The target was the bacterial GMP/IMP nucleotidase YrfG.

Target sequence: MVQYLSSERQKTMHKEIPLKEIKYVLLDLDGTLLDLYFDDYFWAHLVPEKYAEKHDISFGAAKDYLYSTYKSHEKTLNWCDIDFWSRELNLDIPALKEQIRHLIEVHPHVIEFLELMREQKKKIYLLTNAHGKTVKIKLRKTKIGKYFDDVLCSFDVGHPKEFVEFWEKAQKKLGFNKENSVFIDDTEDVLKSARDFGIKYLIFKSSANSKAEPKKADGFITIHDFRELM

Starting nanobody, numbered sequentially along the chain: EVQLVESGGGLVQPGGSLRLSCAASGYFLDFYDYGWYRQAPGKGREFVAAISGGGSTEYADSVKGRFTISRDNSKNTVYLQMNSLRAEDTAVYYCAARLVPPSRSYYWGQGTQVTVSS

Modelled complex:
Amino acid sequence: MVQYLSSERQKTMHKEIPLKEIKYVLLDLDGTLLDLYFDDYFWAHLVPEKYAEKHDISFGAAKDYLYSTYKSHEKTLNWCDIDFWSRELNLDIPALKEQIRHLIEVHPHVIEFLELMREQKKKIYLLTNAHGKTVKIKLRKTKIGKYFDDVLCSFDVGHPKEFVEFWEKAQKKLGFNKENSVFIDDTEDVLKSARDFGIKYLIFKSSANSKAEPKKADGFITIHDFRELM
Amino acid sequence: EVQLVESGGGLVQPGGSLRLSCAASGYFLDFYDYGWYRQAPGKGREFVAAISGGGSTEYADSVKGRFTISRDNSKNTVYLQMNSLRAEDTAVYYCAARLVPPSRSYYWGQGTQVTVSS
């Protein structure tokens, strides 16, 4: 009796999401599958530290400069371009990411979830605003690249996920359709963009950074841990 | 660990004032921008005010001239001074924080109730 109930539970991904209707599993990377602490530490600690060392200034002064500099490039293509940052800061940004690769960690139960989706023969696509060079480092460290049928970065389409143009081009390239896709992301504005585009099933991943409280997003199905989808 | 704790809510008469506080703790606090949002029963979350690390402020039209956001970086605390309160300001007020480098999402506090009743 219990084995039959467990088997029937695998027919739904979530109370409101019938597994039979899902053909495409669209996944964000940073914060959703991987601990966002790596990225926060990189930009808010390591880069300021190396900038301070290179320019022989205090850590505090480097942080002040970098806050202003990061802020001035917010919402531009430069923000997503690690080659731009390497030039602007005169630092080897990809090499610095390699120095702290030990902080690249997969969230609990993510691998089990990916294995289940592969077993159920779903198409799994990674959709990320991260630069391709960063994605390569992260997938090599975590070895989760083998689970994805394709990977699409914002630079591949020329638009961040917050814009409808990203979704139009992603759909054209990957062939998913709105009615049998689920999209999972830790960023409320990205989920709103996907909703406006018409993706039928949307999930907010609240536990993005292992060193921070869970985020909140009203109006979306919310999970804290991927076991809630298994 | 990043945590936001609001305080200073309560019951006040129309025309009264309250000062909300949001104490931030955790790492990388120099890189956060802050804001206040509110949610009345049965309504969605509404932007109230924001303050950048550099001190630039932004306000919703409904609160301009009555509310003032400020921050004290030495205490990692953000304030919302609310004057000339109206019944329509009744809501749970949430502090929000955004780490400037990558995230476009806010981390949220637990909220503090503000009730304006005659």
């Amino acid at each position: 009796m219990v084995q039959y109930l467990s088997s029937e539970r695998q027919k739904t991904m979530h109370k409101e999401i019938p597994l039979k209707e899902i053909k495409y599993v669209l996944l964000d990377l940073d914060g959703t599958l991987l601990d966002l602490y790596f990225d926060d530490y990189f930009w808010a600690h390591l880069v300021p530290e190396k900038y301070a060392e290179k320019h022989d200034i205090s850590f505090g002064a480097a942080k002040d400069y970098l806050y202003s500099t990061y802020k001035s490039h917010e919402k531009t293509l430069n923000w997503c371009d690690i080659d731009f940052w390497s030039r602007e800061l005169n630092l080897d940004i990809p090499a610095l990411k390699e120095q702290i690769r030990h902080l690249i960690e997969v969230h609990p139960h993510v691998i089990e979830f990916l294995e289940l989706m592969r077993e159920q023969k779903k198409k799994i696509y990674l959709l990320t605003n991260a630069h391709g060079k960063t994605v390569k480092i992260k997938l090599r460290k975590t070895k989760i690249g083998k689970y994805f049928d394709d990977v699409l970065c914002s630079f591949d389409v020329g638009h961040p996920k917050e814009f409808v143009e990203f979704w139009e081009k992603a759909q054209k390239k990957l062939g998913f359709n709105k009615e049998n896709s689920v999209f999972i992301d830790d960023t409320e504005d990205v989920l709103k963009s996907a909703r406006d585009f018409g993706i039928k099933y949307l999930i907010f991943k609240s536990s993005a950074n292992s060193k921070a409280e869970p985020k909140k997003a009203d109006g979306f199905i919310t999970i804290h841990d991927f076991r809630e989808l298994m | 660990e990043v945590q936001l704790v609001e305080s200073g809510g309560g019951l006040v008469q129309p025309g009264g004032s309250l000062r909300l506080s949001c104490a931030a703790s955790g790492y990388f606090l120099d890189f956060y921008d802050y804001g206040w949002y509110r949610q009345a029963p049965g309504k969605g979350r509404e932007f109230v005010a924001a303050i950048s690390g550099g001190g630039s402020t932004e306000y919703a039209d409904s609160v301009k001239g009555r509310f003032t956001i400020s921050r004290d970086n030495s205490k990692n605390t953000v304030y919302l001074q609310m004057n000339s309160l109206r019944a329509e300001d009744t809501a749970v007020y949430y502090c929000a924080a955004r780490l400037v480098p990558p995230s476009r999402s806010y981390y949220w506090g637990q909220g503090t109730q503000v009730t304006v009743s005659s």

Nothing was measured experimentally: all structures and binding effects are computational predictions.

## Mutant 1

Given D33E+G54E+V100I, the model expected far weaker binding than for the starting design, which remained the reference. The binder's Asp33 had hydrogen-bonded to target Tyr67 and paired with Lys71, while its Val100 lay against target Tyr67, Tyr70 and Lys71. Larger side chains may have crowded this patch, but the mutant could not be placed reliably.

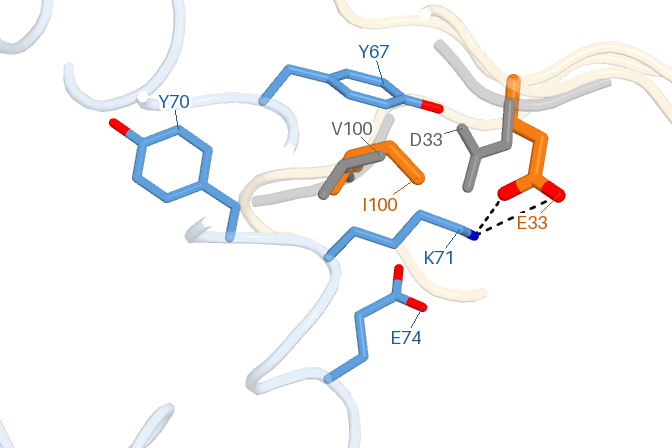
V100I and D33E beside target Tyr67, Tyr70, Lys71 and Glu74, with old side chains gray, new ones orange and target residues blue. In every panel, a dashed line is a polar contact in that particular model; the text counts only contacts that most of the models share.

## Mutant 2

The predicted outcome for G54R+R104K was a gain, making it the new reference. Binder Gly54 had only grazed target Tyr67; arginine rested on that ring and hydrogen-bonded to Ser68 and the Asp64 backbone. At binder position 104, lysine traded target Lys75 and Glu162 for salt bridges with Asp28 and Asp186 and contacts with Asp30 and Leu36. Either set of new polar contacts could explain the gain.

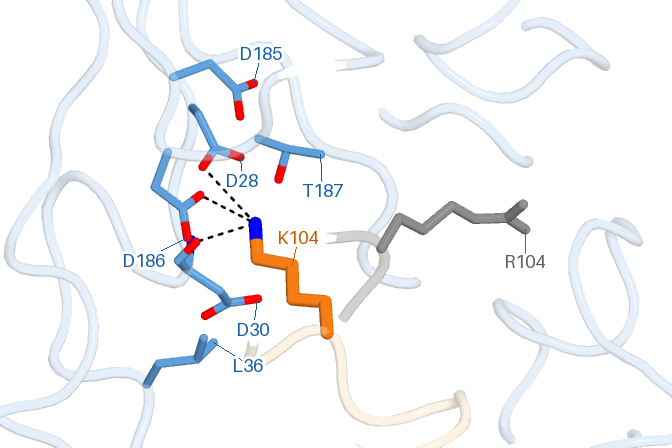
R104K near target Asp28, Asp30, Leu36 and Asp186, with the old binder laid onto the new pose.

## Mutant 3

For S52E+P101F, the modelled interface bound worse than the reference. Binder Glu52 gained a salt bridge with target Lys71, and Phe101 met the target's Trp43, Tyr70 and Trp79, where proline had made little contact. However, binder Pro102 lost target Tyr70, and binder Val2 lost its backbone hydrogen bond to target Lys211, which may have outweighed the additions.

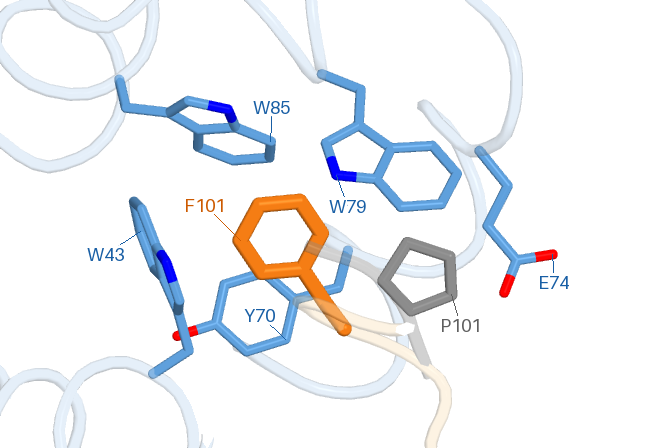
P101F among target Trp43, Tyr70, Trp79 and Trp85.

## Mutant 4

F28N+R54H+P102W, assessed against the target, showed a large loss in predicted affinity. No dependable pose emerged. Binder Phe28 had nestled among target Tyr37, Asp40, Tyr41, Ala44 and His45, a surface that a small, polar asparagine would probably cover poorly. Losing Arg54's reach or replacing the compact Pro102 with tryptophan could also have hurt the binder.

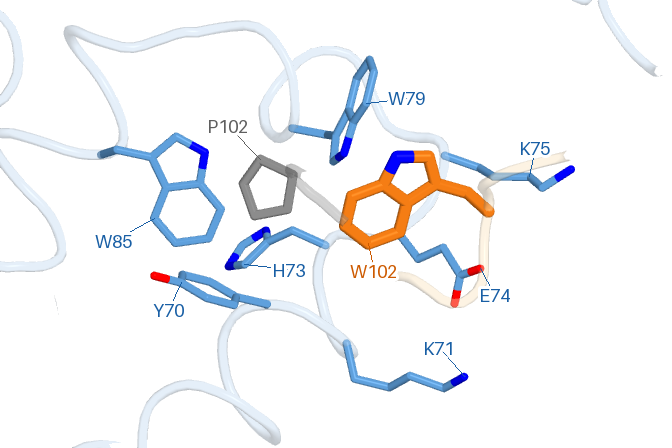
P102W laid onto the earlier design's pose, near target Tyr70, Trp79 and Trp85.

## Mutant 5

The computed call on F28Y+D33A+P101V was greatly weakened binding. The binder's Tyr28 added a hydrogen bond to target Tyr37, and its Val101 contacted target Trp43, Ala44 and Tyr70. Alanine at binder position 33, though, gave up the hydrogen bond to target Tyr67 and the salt bridge with Lys71. The missing carboxylate was a plausible cause, although it was not tested alone.

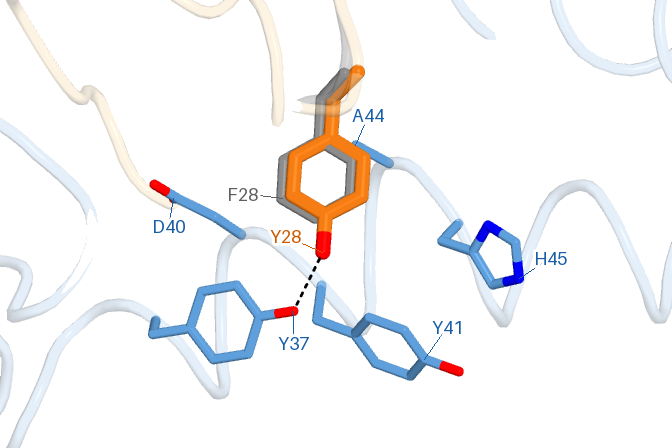
F28Y beside target Tyr37, Asp40, Tyr41, Ala44 and His45.

## Mutant 6

With F31W+S52W+S103I, binding was expected to fall sharply. Binder Trp31 kept phenylalanine's partners and hydrogen-bonded to the backbone of target Ala44. The binder's Trp52 hardly engaged, while its Ile103 settled against target Asp40, Trp43 and Ala44. Packing was lost between binder Asp30 and target Lys63, and between binder Pro102 and target Trp85, but the contacts did not explain so large a drop.

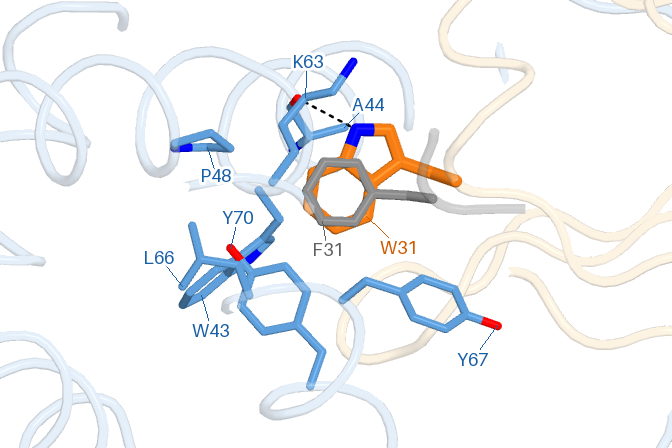
F31W among target Ala44, Pro48, Lys63, Leu66, Tyr67 and Tyr70.

## Mutant 7

Compared with the reference, the predicted outcome for R54T+Y107I was a large loss. Binder Thr54 still touched target Tyr67 but lacked arginine's hydrogen bonds. Binder Tyr107 had hydrogen-bonded to target Asp40 and Asn209 and leaned on Ala212, whereas isoleucine found no lasting partner. Both swaps removed far-reaching polar groups, which probably mattered.

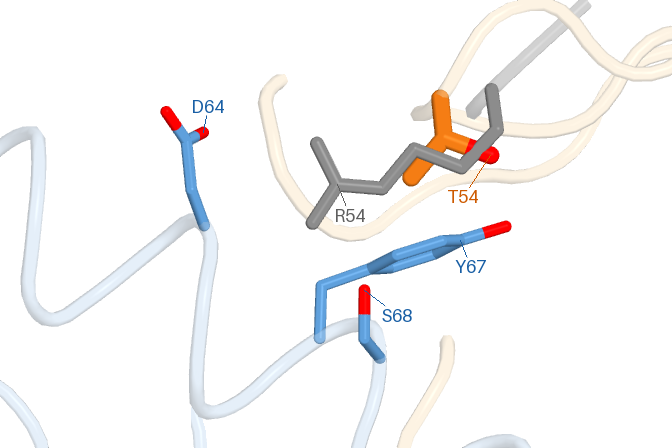
R54T beside target Asp64, Tyr67 and Ser68.

## Mutant 8

The F28Y+S105L mutant was predicted to bind far worse. Its placement was uncertain, leaving only the old contacts as evidence. Binder Ser105 had hydrogen-bonded to target Asp40, which a leucine side chain cannot do. The extra hydroxyl at binder position 28 may also have fitted poorly.

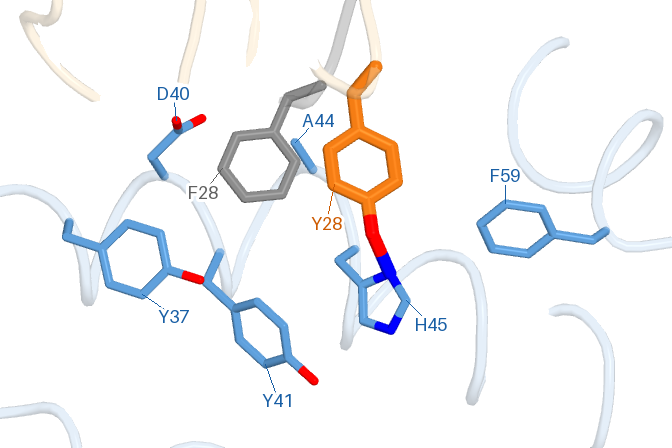
F28Y near target Tyr37, Tyr41, His45 and Phe59.

## Mutant 9

G53F+Y107I, modelled against the target, lost much of its affinity. No reliable complex was obtained. Isoleucine again removed the binder tyrosine that had bonded to target Asp40 and Asn209. Binder Gly53 had held target Tyr67 through its backbone, and whether a phenyl ring disturbed this remained unclear.

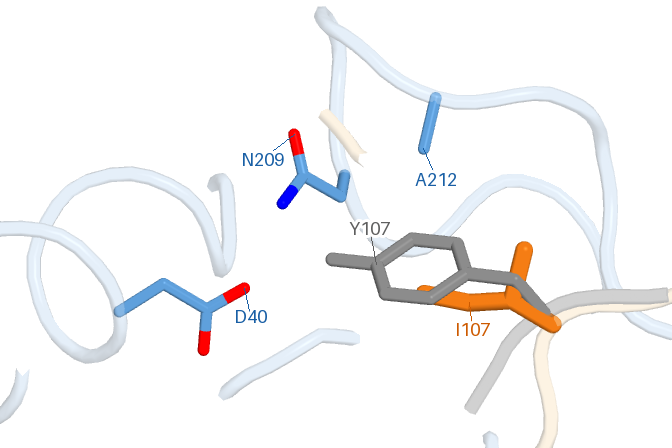
Y107I laid onto the earlier design's pose, near target Asp40, Asn209 and Ala212.

## Mutant 10

For R54L+V100F, the prediction was much weaker binding than the reference. The model settled on no trustworthy pose. Leucine could not supply the side-chain hydrogen bonds of binder Arg54, and phenylalanine may have been too large for valine's place against target Tyr67, Tyr70 and Lys71.

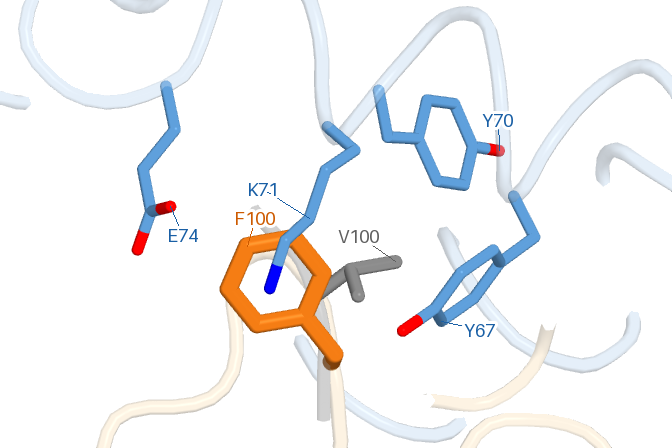
V100F beside target Tyr67, Tyr70, Lys71 and Glu74.

## Mutant 11

Given S52T+Y106E, the model expected improved binding, and both swaps joined the reference. Binder Thr52 stayed at the fringe, while Glu106 lay against the target's Lys215, which tyrosine had only brushed. Opposite charges may have helped, although that pair formed no salt bridge. In the binder's framework, Arg45 gained a salt bridge with target Glu188, and Tyr94 reached target Lys216.

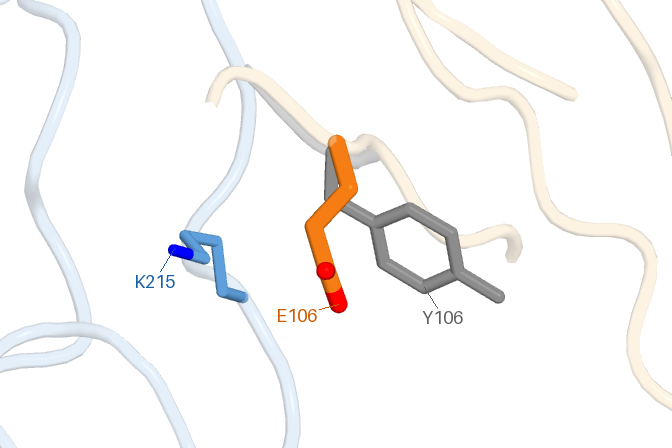
Y106E beside target Lys215.

## Mutant 12

Against the updated reference, the computed outcome for F28Y+P101Y+S103E was a loss. The binder's Tyr28 lost contact with target Tyr37, while its Tyr101 added hydrogen bonds to target Asp40. Binder Ser103 had bonded to that same aspartate; glutamate instead paired with target Lys97 but sat near the target's Asp30 and Asp39. Repulsion there may have offset the new bonds.

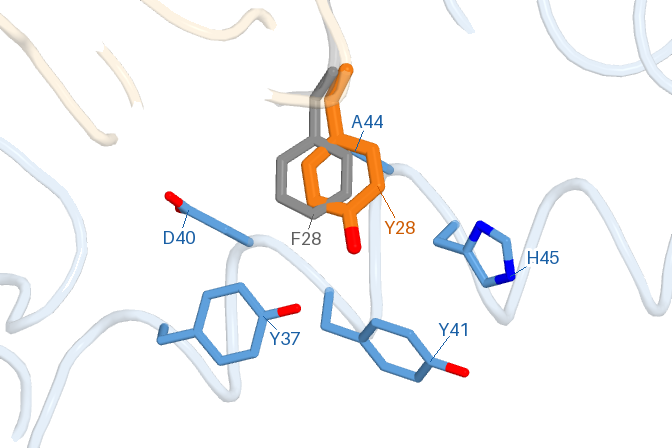
F28Y among target Tyr37, Asp40, Tyr41, Ala44 and His45.

## Mutant 13

For F28G+F31E, the interface was predicted to bind far worse. The mutant had no credible pose. Binder Phe31 had filled a largely nonpolar site formed by target Ala44, Pro48, Lys63, Leu66, Tyr67 and Tyr70. Putting a charge there while removing the ring of binder Phe28 probably stripped away much of the hydrophobic contact.

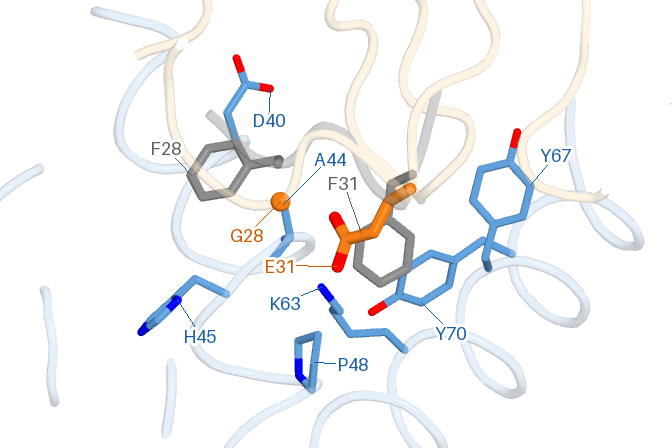
F31E and F28G near target Asp40, Ala44, Pro48, Lys63, Tyr67 and Tyr70.

## Mutant 14

G53L+R98K+P101T, evaluated against the target, gained predicted affinity and became the reference. Binder Leu53 kept the backbone hydrogen bond to target Tyr67 and added packing against it. Lysine at binder position 98 gave up a salt bridge with target Glu74 but escaped the like charge of Lys71. Binder Thr101 kept proline's partners. Added packing or reduced repulsion could have been responsible.

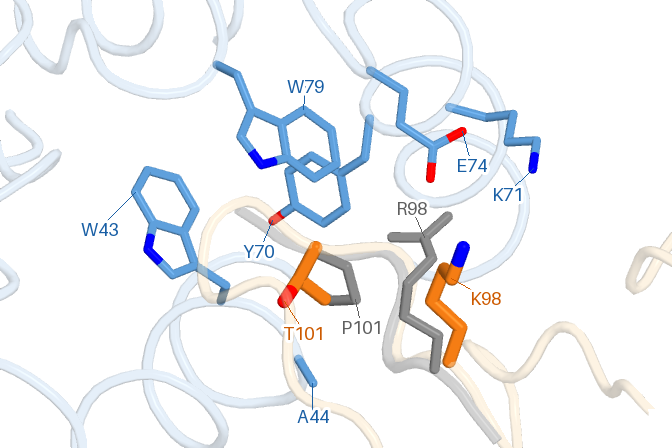
P101T and R98K near target Trp43, Ala44, Tyr70, Lys71 and Glu74.

## Mutant 15

The computed call on T52M+T101M was weakened binding, so neither swap was kept. The binder's Met52 remained peripheral, and its Met101 extended to target Asp40. Meanwhile, binder Ser103 lost its contacts with target Asp39 and Asp40, and binder Arg54 lost a salt bridge with target Asp64. The longer side chain at 101 may have displaced the nearby serine.

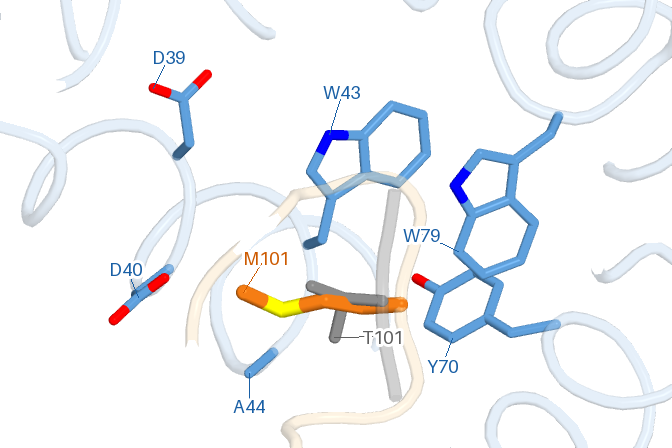
T101M among target Asp39, Asp40, Trp43, Ala44 and Tyr70.

## The resulting design

Mutant 14 was best overall, carrying S52T+G53L+G54R+R98K+P101T+R104K+Y106E, and was predicted to bind far better than the start.

Final sequence: EVQLVESGGGLVQPGGSLRLSCAASGYFLDFYDYGWYRQAPGKGREFVAAITLRGSTEYADSVKGRFTISRDNSKNTVYLQMNSLRAEDTAVYYCAAKLVTPSKSEYWGQGTQVTVSS

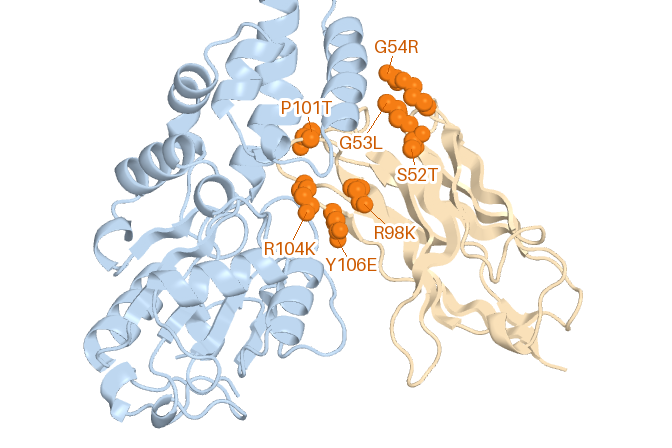
The whole final complex, with the target pale blue, the binder pale orange and side chains that differ from the start as orange spheres.

## What the predictions favored

Because swaps always came in groups, these preferences are inferences. The predictions favored phenylalanines at binder positions 28 and 31, covering the target's helical surface from Tyr37 to Tyr70. Around target Tyr67 and Lys71, they favored aspartate at binder position 33, a compact valine at 100, leucine at 53 and a long, hydrogen-bonding arginine at 54.

In the binder's CDR3, the small Thr101 and Pro102 suited the aromatic patch at target Trp43 and Tyr70. Hydroxyl-bearing residues at binder positions 103, 105 and 107 suited target Asp40. Binder Lys104 found acidic partners, though these varied between models.

The predictions argued against removing either phenylalanine ring, enlarging binder positions 100 to 102, exchanging hydrogen-bonding side chains for nonpolar ones, or placing an acid near target Asp39. Even the conservative F28Y appeared only in mutants predicted to bind worse, and extra contacts at a swapped position often came with losses elsewhere.